The problem at this site on a plant fatty acyl-CoA reductase (from Mesangiospermae) is that it mixes two kinds of chemistry. Its helices offer greasy side chains to bury, while the neighbouring strand and loops offer polar backbone groups that need hydrogen-bond partners once water is excluded. Here a 63-residue minibinder has to cope with both. All structures and outcomes below are computed predictions, with no experimental check.

Target sequence: MDAGEVSEFFKHKSILVTGSTGFIAKLFVERILRIQPQVKKIYLLIRAPDNASVNDRMQKEVFKKEAFRVLREKHGGEFDSFISNKVTPIAGDVSVQNLGIKDMNLIQEMQKEIHIVVHSAATTRFNER

Starting binder: MNIFQFKIGDHHITILGKKITKEEAEKYKKEIKEKIKNKKKDEVIIFDPESKKIILFPFLEDE

Modelled complex:
């Protein structure tokens, strides 16, 4: 599948990404936001104690990392609003029933809105430091 | 609640969608298990609930 086909596949789609702090997931998210800014929404599943901390964890573990340097430079001062418009962090855990999400209204919304689920491969442990 | 979760090796798989039966979820589990046998480490696993297809998606740009 070439870059044009990849771009069209995600256009106007809402995507759930698991393993969101992993290296592979970061590269995937960066590529989509760079090549298909018309993606509708990306939901990032991130382990966190509560909804108040999940956004801070997303910023620290995902969007402040080196993988997003070019995208940050491209958007400059508008990067934070670009991310807040396109990306929604969700506190959860893939190993827990219902992704560890206790808000049933959120689960119903996700089932209605999400077109695509992306499952990242396990990362090697030496890359996770 | 139509969230089906299973683990295949190190992969945690979630199937999210309307009207997915337990039988269909088991079929998808078998398909994912087969696709993982030949999966490259630079691919992600995508489930498209509209087409009900399982796709190994390369995230690195082609050379």
């Amino acid at each position: 599948m070439d870059a044009g086909e990849v771009s069209e596949f995600f256009k106007h789609k809402s995507i759930l990404v698991t393993g969101s702090t992993g290296f592979i997931a970061k590269l995937f998210v960066e590529r989509i936001l760079r090549i298909q800014p018309q993606v509708k929404k990306i939901y990032l599943l991130i382990r966190a104690p509560d909804n108040a901390s999940v956004n801070d964890r997303m910023q620290k573990e995902v969007f402040k990392k080196e993988a997003f340097r070019v995208l940050r430079e491209k958007h400059g001062g508008e990067f934070d609003s670009f991310i807040s418009n396109k990306v929604t962090p969700i506190a959860g855990d893939v190993s827990v029933q219902n992704l560890g999400i206790k808000d049933m209204n959120l689960i119903q919304e996700m089932q209605k809105e999400i077109h695509i689920v992306v499952h990242s491969a396990a990362t090697t442990r030496f890359n996770e430091r | 609640m139509n969230i089906f979760q299973f683990k295949i090796g190190d992969h945690h798989i979630t199937i999210l969608g309307k009207k997915i039966t337990k039988e269909e979820a088991e079929k998808y589990k078998k398909e994912i298990k087969e696709k993982i046998k030949n999966k490259k480490k630079d691919e992600v696993i995508i489930f498209d609930p509209e087409s009900k297809k399982i796709i190994l998606f390369p995230f690195l740009e082609d050379e």

Each trial makes its swaps in the binder and is compared with the working design, the best one so far.

## Trial 1: L16->E/K39->R/L60->V

Binder L16, on strand 2, rests against target M110, Q111 and I114. Of the loop residues, K39 grazes target A121 and L60 has no lasting contact. Engineered into the starting binder, these swaps are predicted to loosen binding greatly. The model can no longer place the binder reliably. A carboxylate against methionine and isoleucine is the likeliest cause, since burying charge is costly.

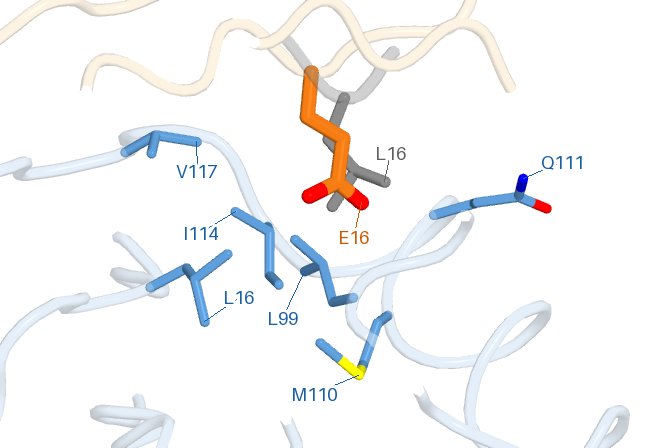
L16->E near target M110, Q111 and I114, with the old side chain gray, the new one orange and target residues blue. Only one of the repeated predictions is pictured each time, with dashes for its possible hydrogen bonds; a bond that most other predictions lack is treated as absent in the text.

## Trial 2: L16->F/I55->V

Binder L16 lies on the same patch, and I55, on strand 4, touches target F9. The predicted outcome is no real change in binding, so the starting binder stays. F16 keeps the leucine's partners, while the shorter V55 loses F9. The patch seems to accept a larger hydrophobe.

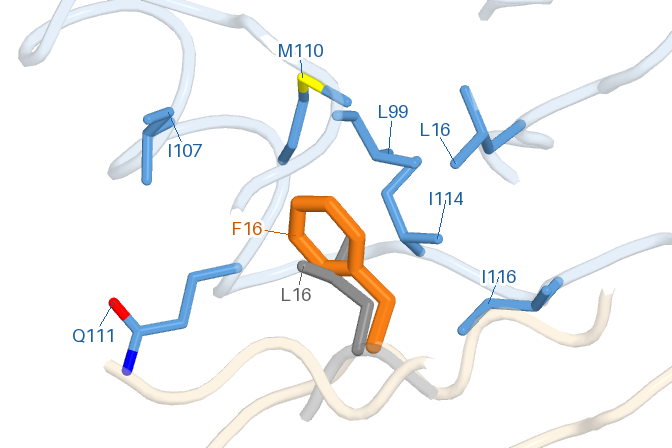
L16->F near target M110, Q111 and I114.

## Trial 3: L16->F/I45->K

The swap at binder L16 returns, joined by one at I45 on strand 3, which pairs backbones with target H119 and leans against it. There is reason to expect weaker binding. No dependable binding mode emerges. Since F16 is tolerated in trial 2, suspicion falls on K45, which trades a branched, strand-favoring side chain for a flexible, charged one.

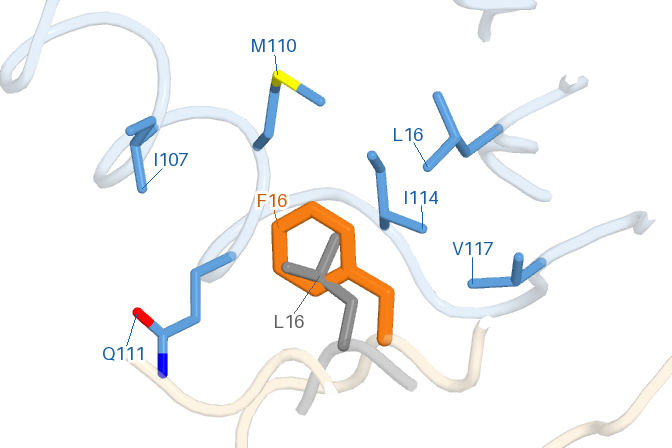
L16->F near target I107, M110, Q111 and I114.

## Trial 4: K41->P/P49->I/F57->L

In the binder's loops, K41 brushes target I24 and P49 contacts target H115. F57, on strand 4, sits against target V6, F10 and F28. Built in together, the swaps tighten predicted binding, and this becomes the working design.

I49 touches target I114, H115 and V117 and forms a backbone hydrogen bond with H115. Proline has no amide hydrogen, so replacing it plausibly lets the strand pairing extend, though the credit can't be isolated. L57 meets target M1, V6 and F10, and P41 still only brushes I24. Binder M1 and K18 also pick up target Q111, and binder L16 reaches V117.

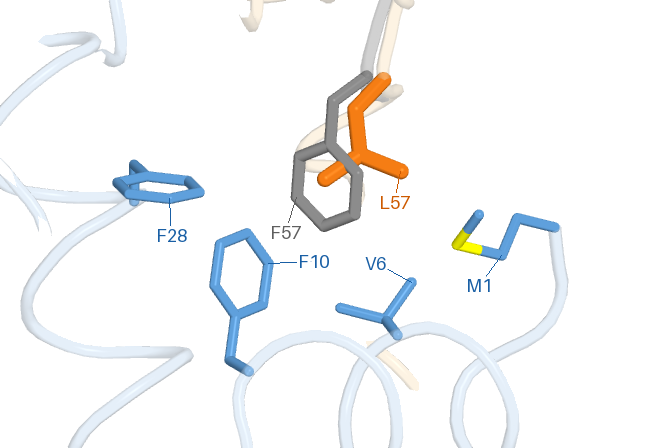
F57->L among target M1, V6, F10 and F28.

## Trial 5: N2->G/F6->Y/L60->I

Binder N2 skims target Q111, F6 on strand 1 has no consistent partner, and L60 now grazes target R31. The modelled outcome is a gain in binding, and all three swaps carry forward.

G2 and Y6 add no contacts, but I60 settles against target L27. Binder P58 gains a backbone hydrogen bond to target R31, and binder Q5 one to the backbone of target L99, while binder M1 and K18 slip off Q111. A better-seated binder tail may account for the gain.

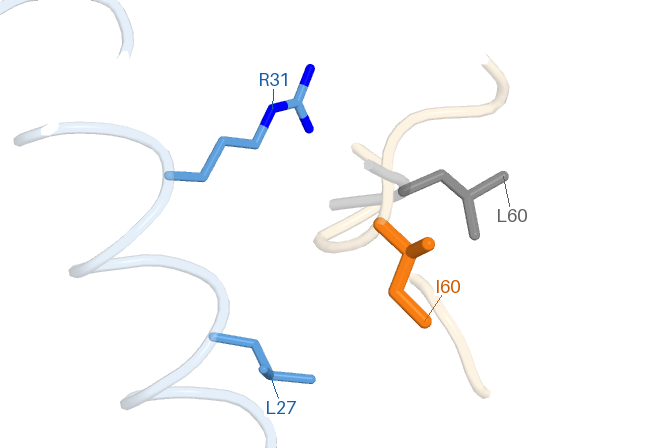
L60->I beside target L27 and R31.

## Trial 6: V44->P/F47->M/I60->L

On binder strand 3, V44 contacts target F28 and V118, and F47 pairs backbones with target V117. I60 rests on target L27. Binding can be expected to become much weaker.

P44 makes only glancing contacts, M47 keeps the backbone bond, and L60 loses L27. The binder's tail also gives up contacts with target I24 and R31. Proline probably distorts the strand, and undoing the swap at 60 may add to the damage.

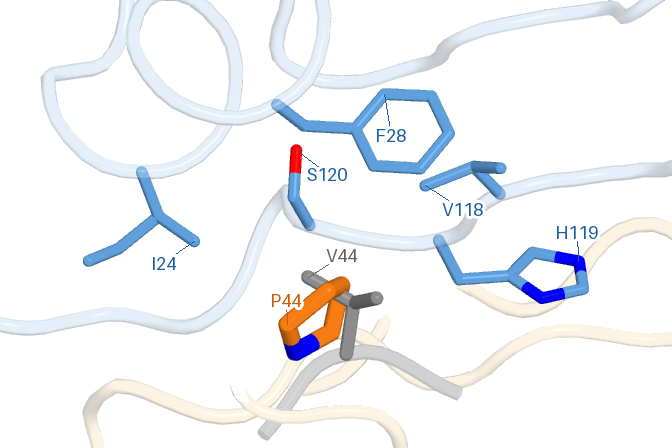
V44->P near target F28, V118 and H119.

## Trial 7: Q5->F/I13->T/D48->Y

Binder Q5 hydrogen-bonds to the backbone of the target loop at V94, V96, N98 and L99. I13, on strand 2, touches target H119, and D48, on strand 3, touches target F9. Put into the working design, this set sharply loosens predicted binding. The complex no longer takes a trustworthy shape. Phenylalanine cannot replace the glutamine amide's hydrogen bonds, which is a plausible cause, although the other swaps may contribute.

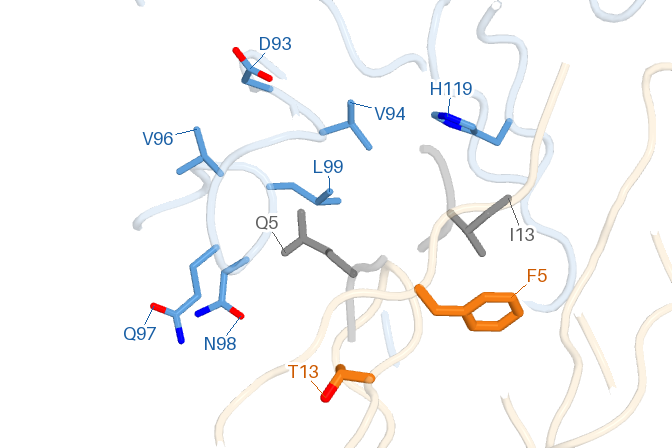
Q5->F/I13->T with target V94, V96, N98, L99 and H119.

## Trial 8: M1->N/E50->T

Both are peripheral loop residues of the binder: M1 just reaches target Q111, and E50 just reaches target H115. The computed outcome is a gain in binding, so this is the new working design. N1 and T50 remain just as marginal, though binder L16 regains contact with target M110. The contacts explain little of the improvement.

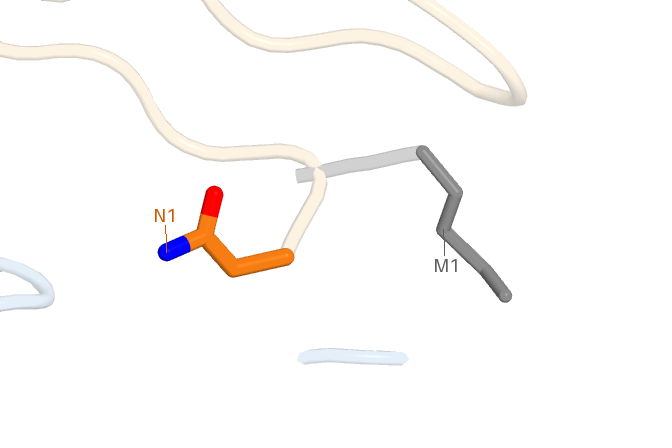
M1->N, with the old binder laid onto the new pose and no target residue close enough to draw.

## Trial 9: I55->A/E61->K

Binder I55 touches target F9, and E61 in the tail lies against target R31 and forms a salt bridge with R34. We can expect these swaps to weaken binding, so the working design stays.

A55 loses F9, K61 only skims R31, and binder P58 loses its hydrogen bond to R31. Losing F9 is tolerated in trial 2, so the likelier cause is a positive charge facing target arginines.

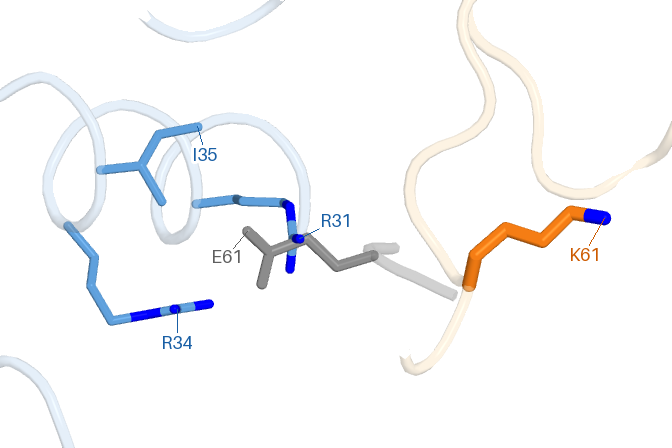
E61->K near target R31, R34 and I35.

## Trial 10: H12->F/I55->L/L57->Y

Binder H12, on strand 2, contacts target V94, S95 and T123 and pairs backbones with A121. I55 touches target F9, and L57 target M1 and F10. In the working design, the swaps are predicted to preserve binding, and are not kept.

F12 holds V94 and S95 but loses T123 and the A121 bond. L55 keeps F9. Y57 lies against target F10, F28 and R31 and hydrogen-bonds to R31. Gains and losses may simply cancel.

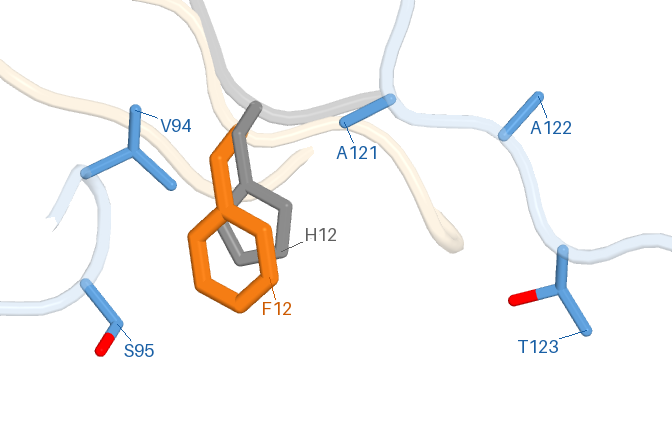
H12->F near target V94, S95, A121 and T123.

## Trial 11: Q5->S/I13->Q/F47->L

Binder Q5 bonds to the target loop from V94 to L99, I13 leans on target H119, and F47 pairs with target V117. The predicted outcome is a large loss of binding. The binder finds no convincing position. Serine is polar but probably too short to stand in for glutamine, and the other swaps may disturb the strands.

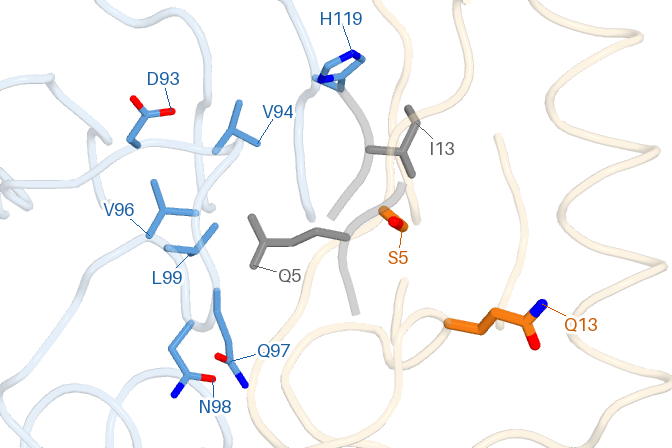
Q5->S/I13->Q with target V94, V96, N98, L99 and H119.

## Trial 12: D48->E/T50->L/L57->K

Binder D48 touches target F9, T50 grazes target H115, and L57 contacts target M1 and F10. There is reason to expect far weaker binding. The placement becomes too uncertain to read contacts from. Position 57 has accommodated phenylalanine, leucine and tyrosine, so lysine's charge on this greasy surface is the leading suspect.

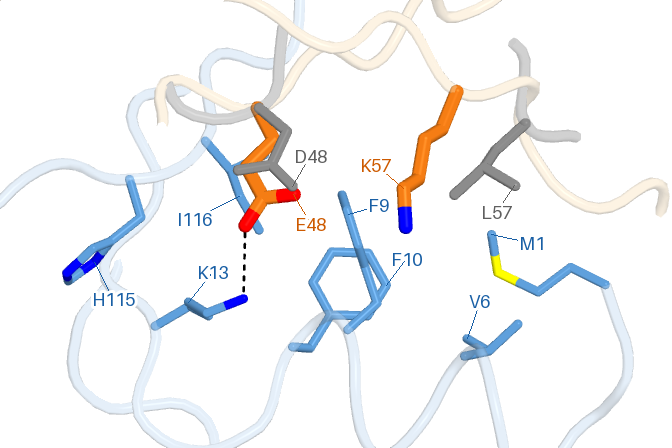
D48->E/L57->K near target M1, V6, F9 and F10.

## Trial 13: F47->Y/F59->L/E61->Y

Binder F47 pairs with target V117, F59 in the tail covers target I24, L27 and F28, and E61 engages target R31 and R34. Introduced together, the swaps loosen modelled binding a great deal.

Y47 keeps its backbone bond and adds contact with V117, and L59 keeps the phenylalanine's partners. Y61 loses both arginines, and binder I46 comes off target F28. The missing salt bridge is a reasonable explanation, though the hydroxyl at 47 could also matter.

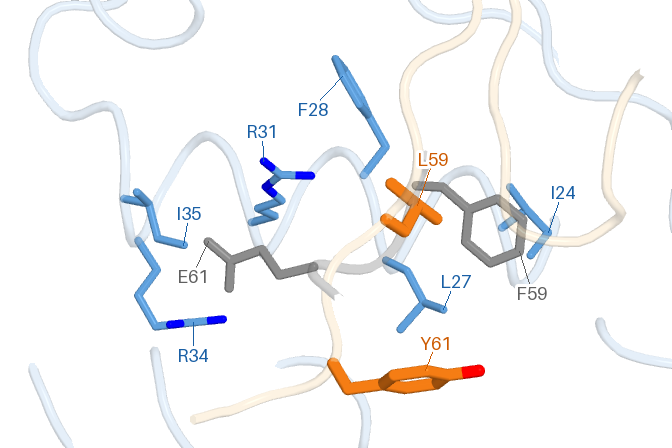
F59->L/E61->Y near target I24, L27, F28, R31 and R34.

## Trial 14: H12->L/T14->Y/E61->W

Binder H12 sits by target V94, S95, A121 and T123. T14, also on strand 2, touches target L99 and makes a backbone hydrogen bond to H119, while E61 bridges to target R34. The computed outcome is a heavy loss of binding. No credible arrangement is found. Tyrosine may be too bulky for the threonine's space, and tryptophan cannot form a salt bridge.

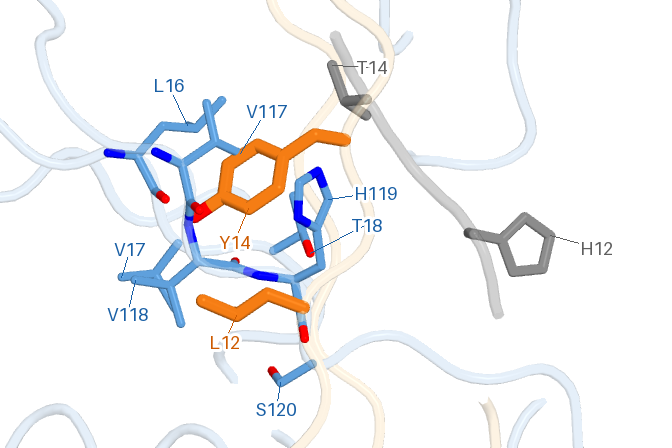
H12->L/T14->Y, with the variant laid onto the earlier design's pose, near target V117, V118, H119 and S120.

## Trial 15: H11->R/I45->M

Binder H11, on strand 2, brushes target A121, and I45 hydrogen-bonds through the backbone with target H119. Binding is expected to be much weaker.

R11 makes firmer contact with A121, and M45 still pairs with H119. Elsewhere binder Q5, I46 and L57 lose their packing against target L99, F28 and M1, respectively. The local contacts don't explain the drop. As with lysine in trial 3, losing the branched side chain at 45 may unsettle the strand.

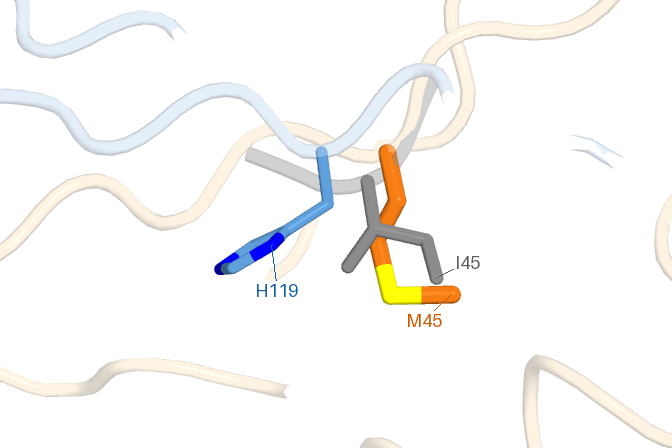
I45->M beside target H119.

## Trial 16: D10->Y/H11->F/F59->E

Binder D10, in a loop, pairs backbones with target T123, H11 skims target A121, and F59 covers target I24, L27 and F28. Added to the working design, these swaps greatly loosen predicted binding.

Y10 pairs with target A122 instead, and F11 spreads over H119, S120 and A121. E59 leaves its patch, and binder V44 and L57 lose target F28 and F10, respectively. A charge unsuited to that hydrophobic surface probably outweighs the new contacts.

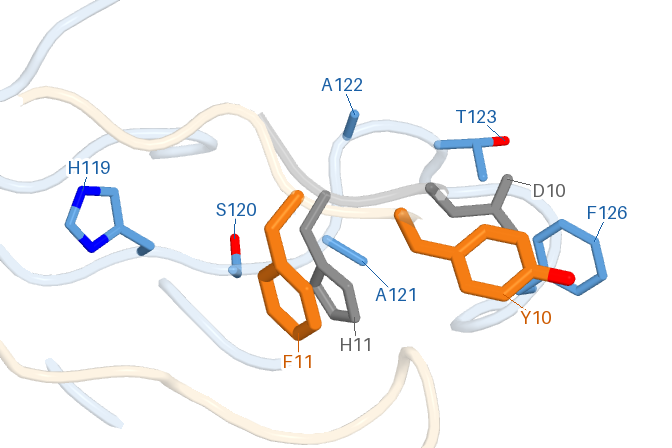
D10->Y/H11->F along target H119, S120, A121, A122 and T123.

## Trial 17: K18->E/F59->L/I60->D

Binder K18, in a loop, grazes target Q111, F59 covers target I24, L27 and F28, and I60 touches L27. The modelled outcome is no real change in binding, and the working design stays.

E18 pairs backbones with Q111. L59 keeps the hydrophobic patch and adds a backbone hydrogen bond to target R31, which D60 just reaches. These gains may offset the loss of I60's contact and of some packing against target F28 and M1. Leucine's acceptance at 59 suggests that the other swaps drive the loss in trial 13.

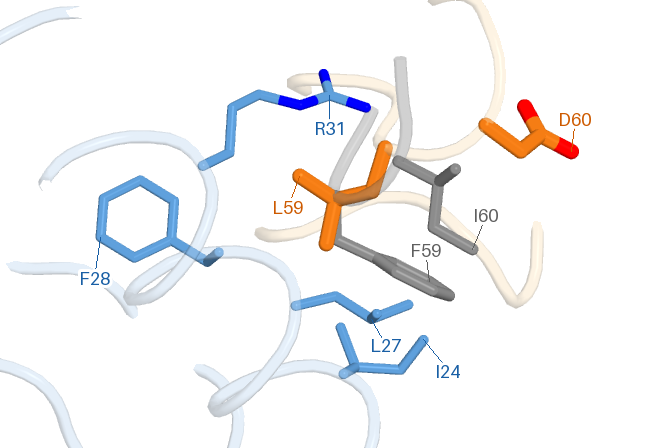
F59->L/I60->D near target I24, L27, F28 and R31.

## Trial 18: Q5->Y/I13->V

Binder Q5 bonds to the backbone of target V94, V96, N98 and L99, and I13 rests on target H119. There is good reason to expect much weaker binding. The model cannot settle on a complex. Valine is a mild change, which points to the lost glutamine amide, but Q5 is never swapped without I13.

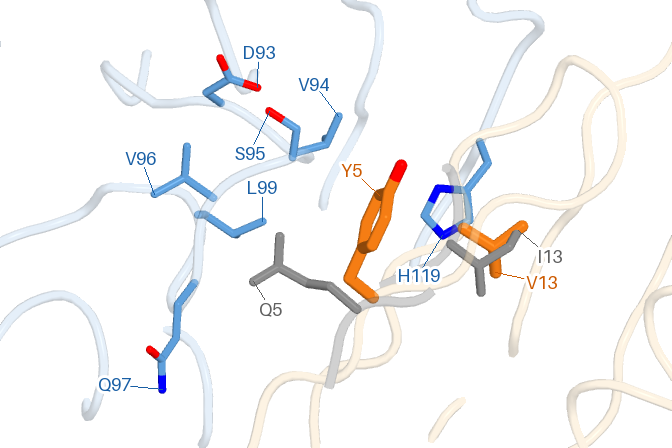
Q5->Y/I13->V with target V94, V96, L99 and H119.

## Trial 19: I3->L/F47->I

Binder I3, on strand 1, lightly touches target N98, L99, I107 and Q111, and F47 pairs with target V117. Engineered into the working design, the pair is predicted to loosen binding severely.

L3 settles on N98 and I47 keeps the backbone bond, but binder Q5 and I45 each lose a hydrogen bond, to target L99 and H119, and I46 loses target F28. Every trial that replaces F47 fares badly, always alongside other swaps. Its ring may support the binder's own fold, which these contacts cannot show.

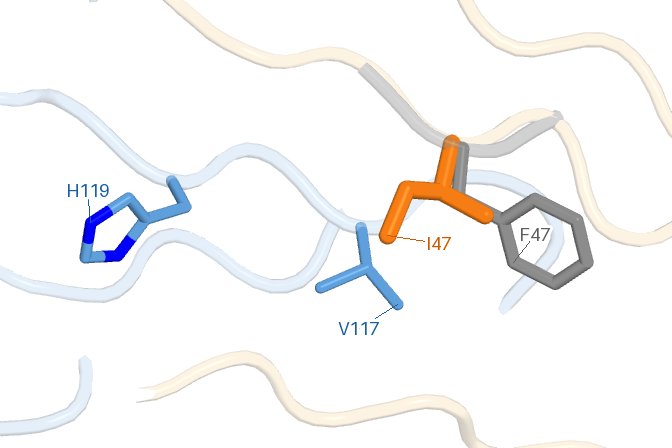
F47->I beside target V117 and H119.

## What this target wants

The best design is the one from trial 8, predicted to bind far better than the start. It carries M1->N/N2->G/F6->Y/K41->P/P49->I/E50->T/F57->L/L60->I.

Final binder: NGIFQYKIGDHHITILGKKITKEEAEKYKKEIKEKIKNKKPDEVIIFDITSKKIILLPFIEDE

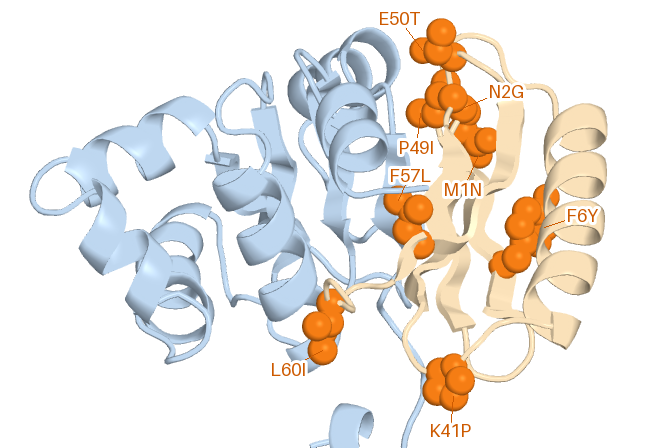
The whole final complex, with the target pale blue, the binder pale orange and side chains that differ from the start as orange spheres.

The predictions favor a binder strand that pairs with the target's, with I45, F47 and I49 bonding to target H119, V117 and H115. They favor keeping isoleucine at 45 and phenylalanine at 47, and keeping proline away from 44 and 49. On the polar side, they favor binder Q5 for the backbone of the target's V94 to L99 loop, with I13 and T14 left in place beside target H119.

Around that core, the models prefer hydrophobic side chains: binder V44 and I46 against target F28 and V118, leucine or phenylalanine at 16 against target M110, leucine or an aromatic at 57 against target F10, and phenylalanine or leucine at 59 over target I24, L27 and F28. Binder positions 55 and 60 look more forgiving, and glutamate is favored at 61, facing target R31 and R34.

The predictions argue against charge at binder positions 16, 45, 57 and 59, against giving up the glutamine at 5, and against removing the acid at 61. Since every trial combines swaps, these preferences are inferred from patterns across trials.